# Variants of a minibinder against a bacterial PPC domain-containing protein

A helical phenylalanine, lying beside the edge of a β-sheet, marked the site on this bacterial PPC domain-containing protein. All structures and binding outcomes here came from computation, and none was measured.

Target: MIRSIETFCREASVQMATFSLIGSVRSFTIGGYDQKQQVYVTFTEQEPREIIACTGNVSLKDGNPVVHAHIALSDDQGNTLGGHLFSDTIIFAGEIDLQELEGSPLGRAYDTKTGLMLWKQATNEGEKNGDKHHKSNRTETQTR

Starting binder: RRRRRWQIFLFPSPDDDDDDDDDLLAFEIDDDGNVVSVLVIFRGADGDERRLYVPNASVEEARALYASFLSAR

The predicted pose of the binder on its target:
């Protein structure tokens, strides 16, 4: 499921996008983030569920497209559960509306305050050596 | 600067070995809601990934690819 969307993004050269997904899963792993311990508490079942909502985004991690998504799942009794979607969730059938976003791609980097892989501004290597360092680099330009 | 929109369909691969990517059919949609390209990604029983890309696809080509994809499932 998640890996299939990431493979599509590589093949279509999609580096930044938003999407929504509906369908059903054969099995799922979802989680909630424990903010104190900075770990996901996960829940896995080998049970078919309806995907009543799934929203996500695509951004870059080390130059590769990665999916971040949250999902809501229902059983055949109308009970709903949801959380952060994990890659070991197995699709039965999925329908996706994906919109590519314009501009410089966002990257994912580890944030020590939250313990999460968060978006960071601009492509790291290009922006770090770009003109935005030139005011602090005016003095360094004379030394470089 | 091109803002692309896609409608994507995911299905399990025939072998149902979920270490691999699912079968995928994607339609690129223009601002008027027309299909302008189609991308198909599937994995054969031999494990080889196969892809078919149709740039500048017509609506009729897109419908035919979708029908063929569904009937092969």
């Amino acid at each position: 499921m998640i890996r299939s969307i990431e493979t599509f993004c590589r093949e279509a050269s999609v580096q930044m996008a938003t999407f929504s997904l509906i369908g059903s899963v054969r099995s799922f792993t979802i989680g909630g983030y424990d903010q104190k311990q900075q770990v996901y508490v996960t829940f896995t079942e080998q049970e078919p569920r309806e995907i009543i909502a799934c929203t996500g985004n695509v951004s870059l991690k080390d130059g590769n497209p990665v999916v971040h998504a949250h999902i809501a799942l229902s059983d055949d009794q109308g009970n709903t559960l949801g959380g952060h979607l994990f890659s070991d969730t197995i699709i039965f059938a999925g329908e996706i509306d994906l919109q590519e976003l314009e501009g410089s791609p966002l990257g994912r980097a580890y944030d020590t305050k939250t313990g999460l892989m968060l978006w960071k501004q601009a492509t790291n290597e290009g922006e770090k050596n770009g003109d935005k360092h030139h005011k602090s680099n005016r003095t360094e330009t004379q030394t470089r | 600067r091109r803002r692309r929109r896609w409608q994507i369909f995911l299905f399990p691969s025939p072998d149902d070995d979920d270490d691999d990517d699912d079968d995928l059919l994607a339609f690129e949609i223009d601002d008027d809601g027309n299909v302008v390209s189609v991308l198909v990604i599937f994995r054969g029983a031999d494990g080889d990934e196969r892809r078919l890309y149709v740039p500048n696809a017509s609506v009729e080509e897109a419908r035919a690819l979708y029908a063929s994809f569904l009937s092969a499932r």

The binder's first strand paired with the target's edge strand, through backbone hydrogen bonds from R4, W6, I8 and L10 to target E100, L98, I96 and G94. Binder W6, I8, L24, A26 and L39 surrounded the phenylalanine, target F8. Each variant was compared with the baseline, the best design up to that point.

## R5Q/L10R/L24E

Binder R5 grazed target D97–Q99, L10 packed against target I91 and I96, and L24 against target F8. Predicted affinity was far lower, and no reliable pose emerged. Burying charges among hydrophobic residues was a likely cause, though the replacements were not separated.

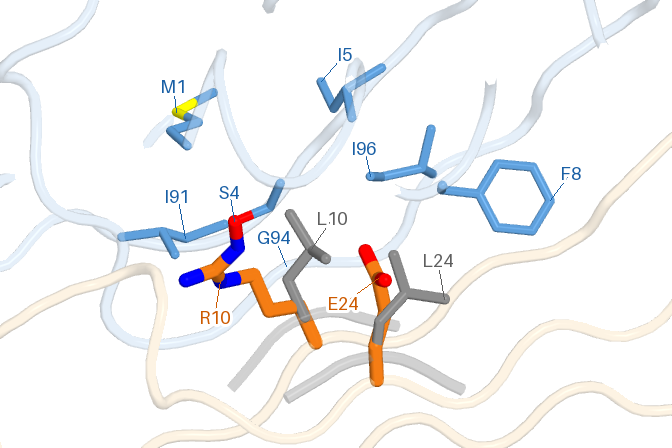
L10R/L24E near target F8, I91 and I96, with old side chains gray, new ones orange and target residues blue. Each close-up shows one of several predicted models, with close polar atoms joined by dashes; the text follows the consensus of the predictions, so the two can differ.

## D18E

The backbone of binder D18 hydrogen-bonded to target R3. Predicted affinity hardly moved. E18 found no steady partner, suggesting that this bond was dispensable.

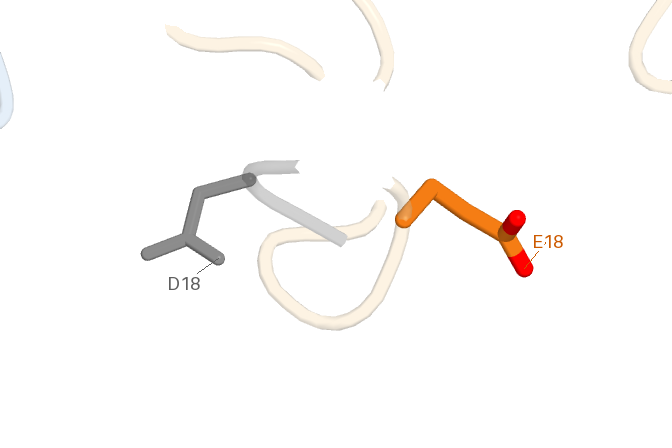
D18E, with the old binder overlaid on the new pose and no target residue nearby.

## P12D

Binder P12 rested against target R26 and F92. The predicted effect was neutral. D12 kept both contacts, adding a salt bridge to R26 and a backbone bond to F92; the cost of desolvating a charge may have offset them.

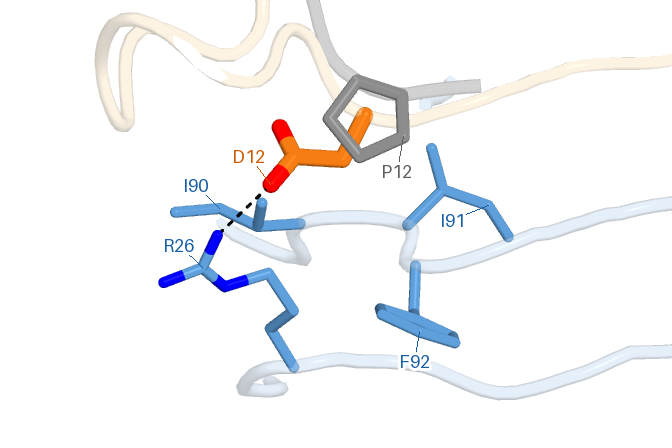
P12D beside target R26 and F92.

## D18A

Alanine replaced binder D18, whose backbone bonded to target R3. The modelled interaction was about as strong as before. A18 touched target I90 instead, again suggesting a tolerant position.

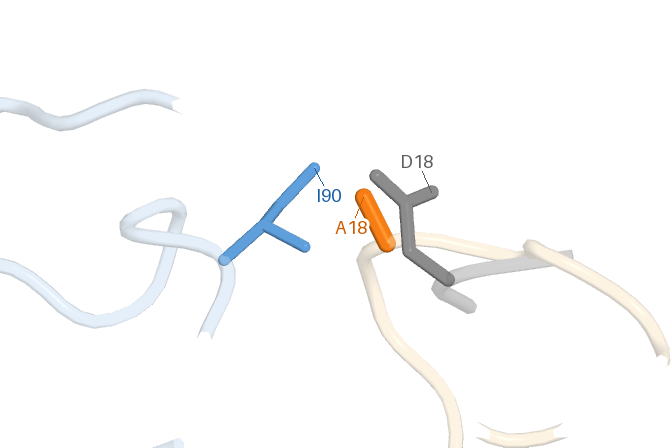
D18A beside target I90.

## F9V

Binder F9 lay against target E95. This replacement left predicted affinity essentially unchanged. V9 only brushed target G94, so the ring probably contributed little.

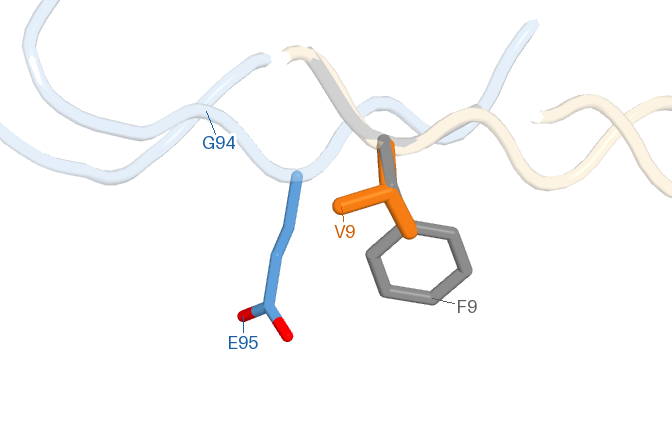
F9V near target G94 and E95.

## W6Y/D17P

Binder W6 packed against target F8, A12 and L98, while D17 had no steady contact. The pair was predicted to improve binding and became the baseline. Y6 retained F8 and L98, the P17 backbone bonded to target R26, and binder D18 gained a salt bridge to R26. Either the smaller ring or a stiffer loop could have helped.

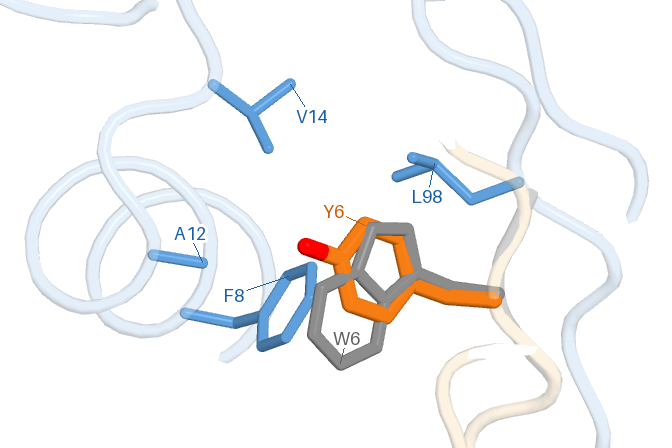
W6Y among target F8, A12, V14 and L98.

## R2Y

Binder R2 skimmed target E100 and E102. The predicted effect was negative. Y2 only grazed E102; losing a positive charge near these glutamates may have mattered.

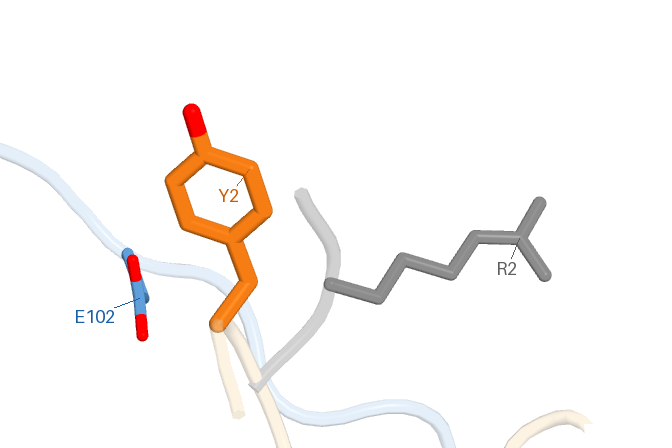
R2Y near target E102, with the old binder overlaid on the new pose.

## D22Y/A26V

Binder D22 hydrogen-bonded to target M1 and S4 and touched I91; binder A26 met target F8. The modelled interaction got much weaker. Y22 lost the S4 bonds, and although V26 still reached F8, binder L24, I41 and D18 lost contacts with target F8, E11 and R26, respectively. Added bulk at either position may have pushed the surfaces apart.

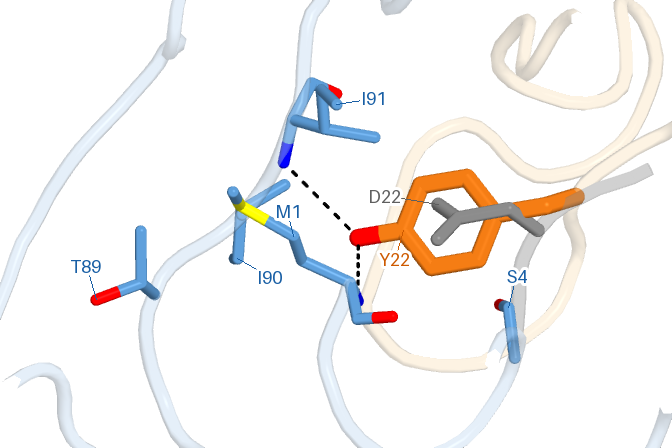
D22Y near target M1, S4 and I91.

## R1K/I41L

Binder R1 barely reached target E102, and I41 packed against target E11. Predicted affinity held level. K1 remained peripheral, while L41 touched target T7, F8 and E11. Both replacements preserved side-chain character, perhaps explaining the tolerance.

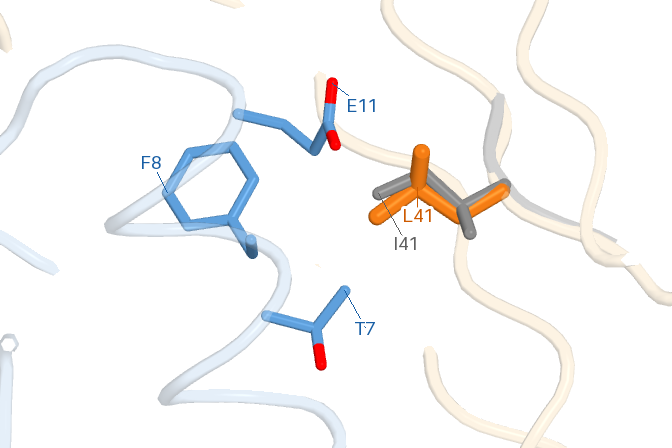
I41L against target T7, F8 and E11.

## F11L

Binder F11 sat on target A93. The predicted effect was positive, and L11 was carried forward. It kept that contact, while the backbone of binder D20 gained a bond to target S4. A smaller hydrophobic side chain may have let the neighboring loop settle.

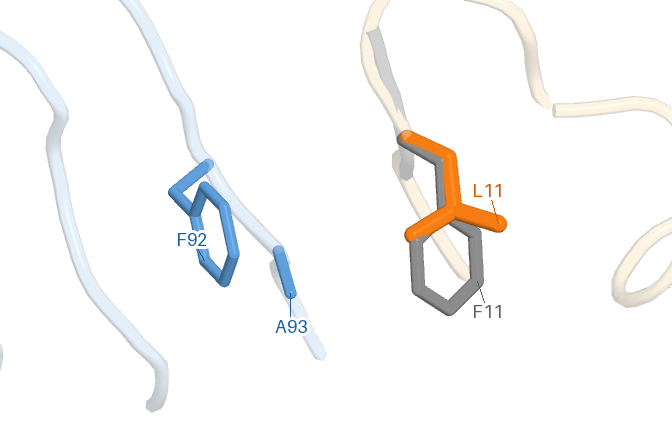
F11L beside target F92 and A93.

## Y6V

Binder Y6 packed against target F8 and L98. Predicted affinity was lower with valine. V6 kept the same partners, but binder R1, R5 and D20 lost contacts with target E100, Q99 and S4, respectively. Valine probably filled the space less well than a ring.

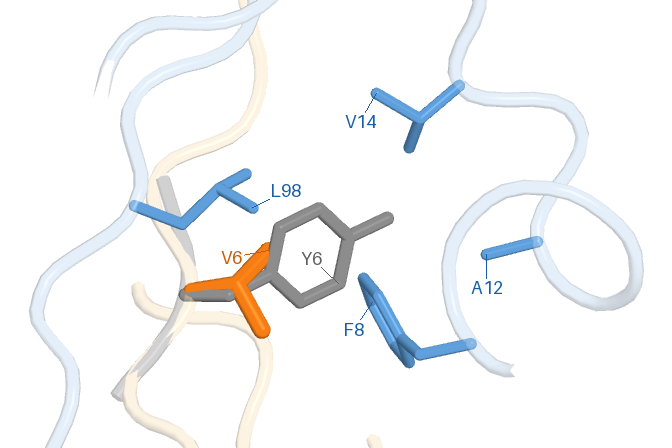
Y6V among target F8, A12, V14 and L98.

## R1Y/R5Y

In the baseline, binder R1 and R5 formed salt bridges with target E100 and D97, respectively. The tyrosines were predicted to impair binding. Y1 barely met target E102, while Y5 hydrogen-bonded to D97 and touched target L98. Removing two positive charges from an acidic edge may have contributed.

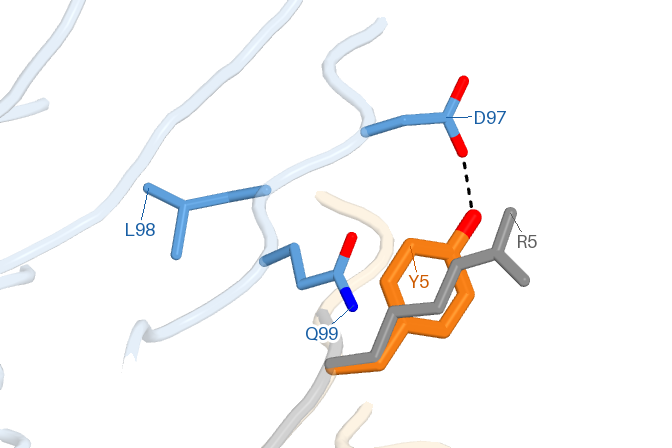
R5Y alongside target D97, L98 and Q99.

## D15N/D21Q

Binder D15 had no steady partner, and D21 grazed target R3 and S4. The modelled interaction got stronger, making this the baseline. N15 stayed free, Q21 packed against and hydrogen-bonded to target T7, and binder I41 gained target F8. Glutamine's reach may have helped, as might reduced repulsion within the aspartate-rich loop.

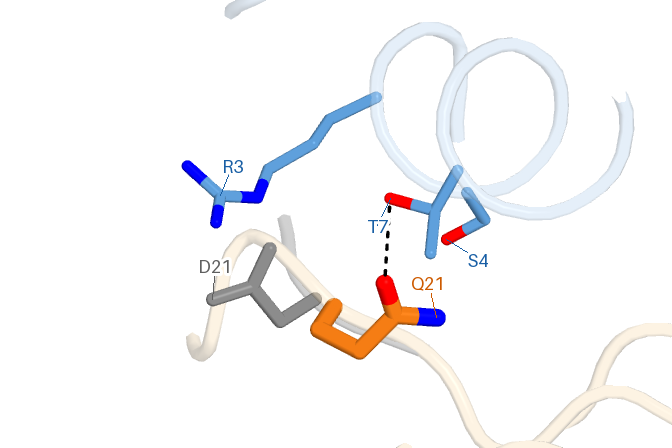
D21Q near target R3, S4 and T7.

## P12M/L39R

Binder P12 touched target F92, and L39 touched target F8. Predicted affinity was lower. M12 added contact with target R26 and a backbone bond to F92. R39 formed a salt bridge with target E11, but binder I41 lost target T7, F8 and E11. Arginine may have displaced useful packing, though its effect was not isolated.

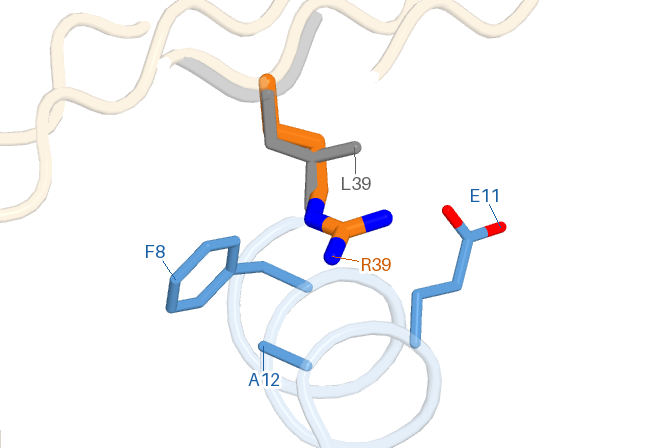
L39R beside target F8, E11 and A12.

## R3Y/Y6L

Binder R3 bonded to the backbone of target E100 and touched E102; binder Y6 packed against target F8 and L98. The predicted effect was strongly negative. The pose changed: Y3 met target Q99, and L6 paired with target I96 instead of L98. The ring at position 6 may have helped hold the strand in register, although either replacement could have caused the slip.

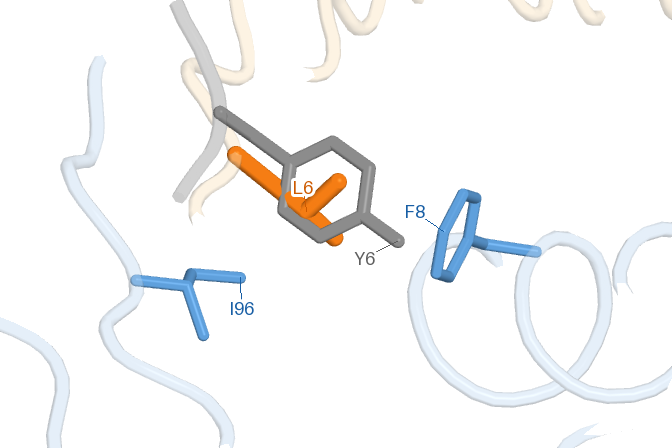
Y6L near target F8 and I96, with the old binder overlaid on the new pose.

## R73Q

The binder's terminal R73 made no steady target contact. The modelled interaction got weaker. Q73 made none either, and scattered contacts elsewhere came and went without offering a clear explanation.

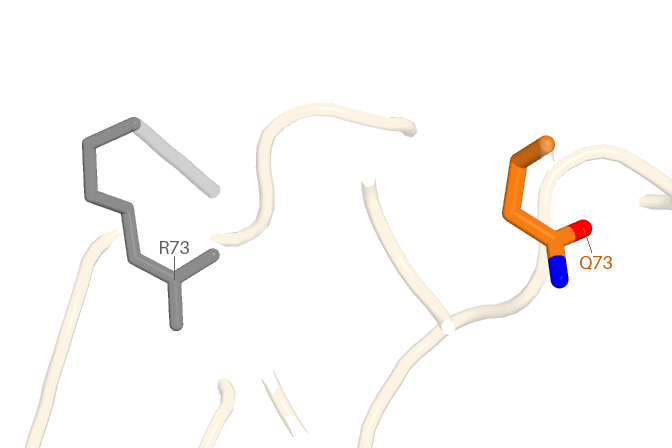
R73Q, with the old binder overlaid on the new pose and no target residue nearby.

## R3P/D22A/L25I

Binder R3 engaged target E100 and E102, D22 contacted target M1, S4 and I91, and L25 had no steady partner. Predicted affinity was higher, and all three replacements were kept. P3 packed along target E100–E102, A22 retained only a backbone bond to S4, and I25 stayed off the interface. Binder R4, L10 and D20 gained contacts with target Q99, S4 and M1, respectively. Proline may have steadied the strand's start, or alanine made room near the helix.

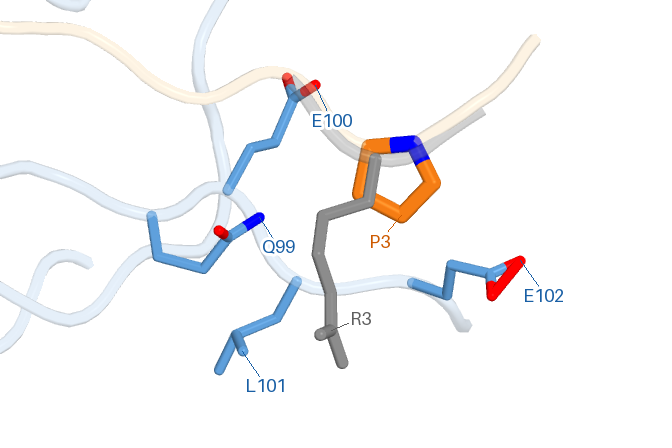
R3P along target Q99–E102.

## R5H/Y6F

Binder R5 formed a salt bridge with target D97, and Y6 packed against target F8 and L98. No clear change in binding was predicted, so the baseline stood. H5 hydrogen-bonded to D97 and F6 kept tyrosine's contacts, suggesting that neither this salt bridge nor the hydroxyl was essential.

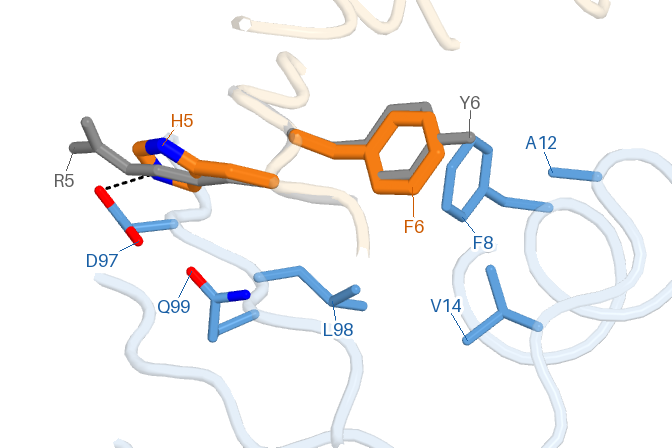
R5H/Y6F near target F8, D97 and L98.

## The final design

The best design carried R3P/W6Y/F11L/D15N/D17P/D21Q/D22A/L25I. Its predicted affinity was far higher than the starting binder's, and its interface was modelled with confidence.

Final binder: RRPRRYQIFLLPSPNDPDDDQADLIAFEIDDDGNVVSVLVIFRGADGDERRLYVPNASVEEARALYASFLSAR

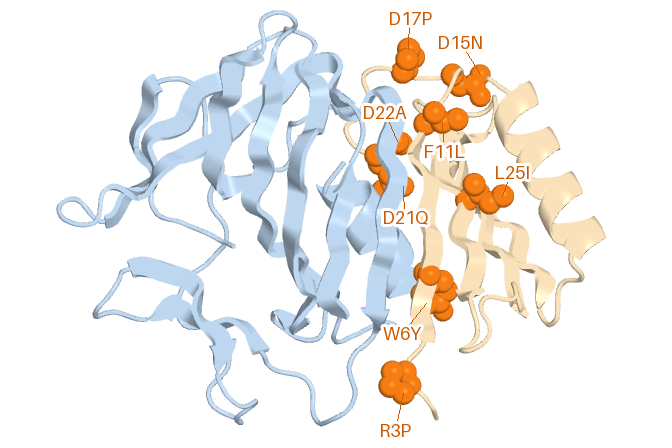
The final complex, with the target pale blue, the binder pale orange and changed side chains as orange spheres.

## What the predictions favored

The predictions favored a binder strand paired in register with target G94–E100 through positions 4, 6, 8 and 10. Position 6 suited tyrosine or phenylalanine. Binder I8, L10, L24, A26 and L39 supplied hydrophobic cover for target F8, I91, I96 and L98, and leucine outperformed phenylalanine at position 11.

Around this core, the favored design placed arginines near target D97, E100 and E11, aspartates near target R3 and R26, and Q21 against target T7. Proline at binder position 3 and alanine at 22 were favored as part of a combined change, while positions 9 and 18 appeared tolerant.

The predictions argued against valine at position 6 and tyrosine at 2. With less certainty, because the replacements came in groups, they also disfavored leucine at 6, charges at 10, 24 or 39, extra bulk at 22 or 26, and tyrosines in place of the other N-terminal arginines.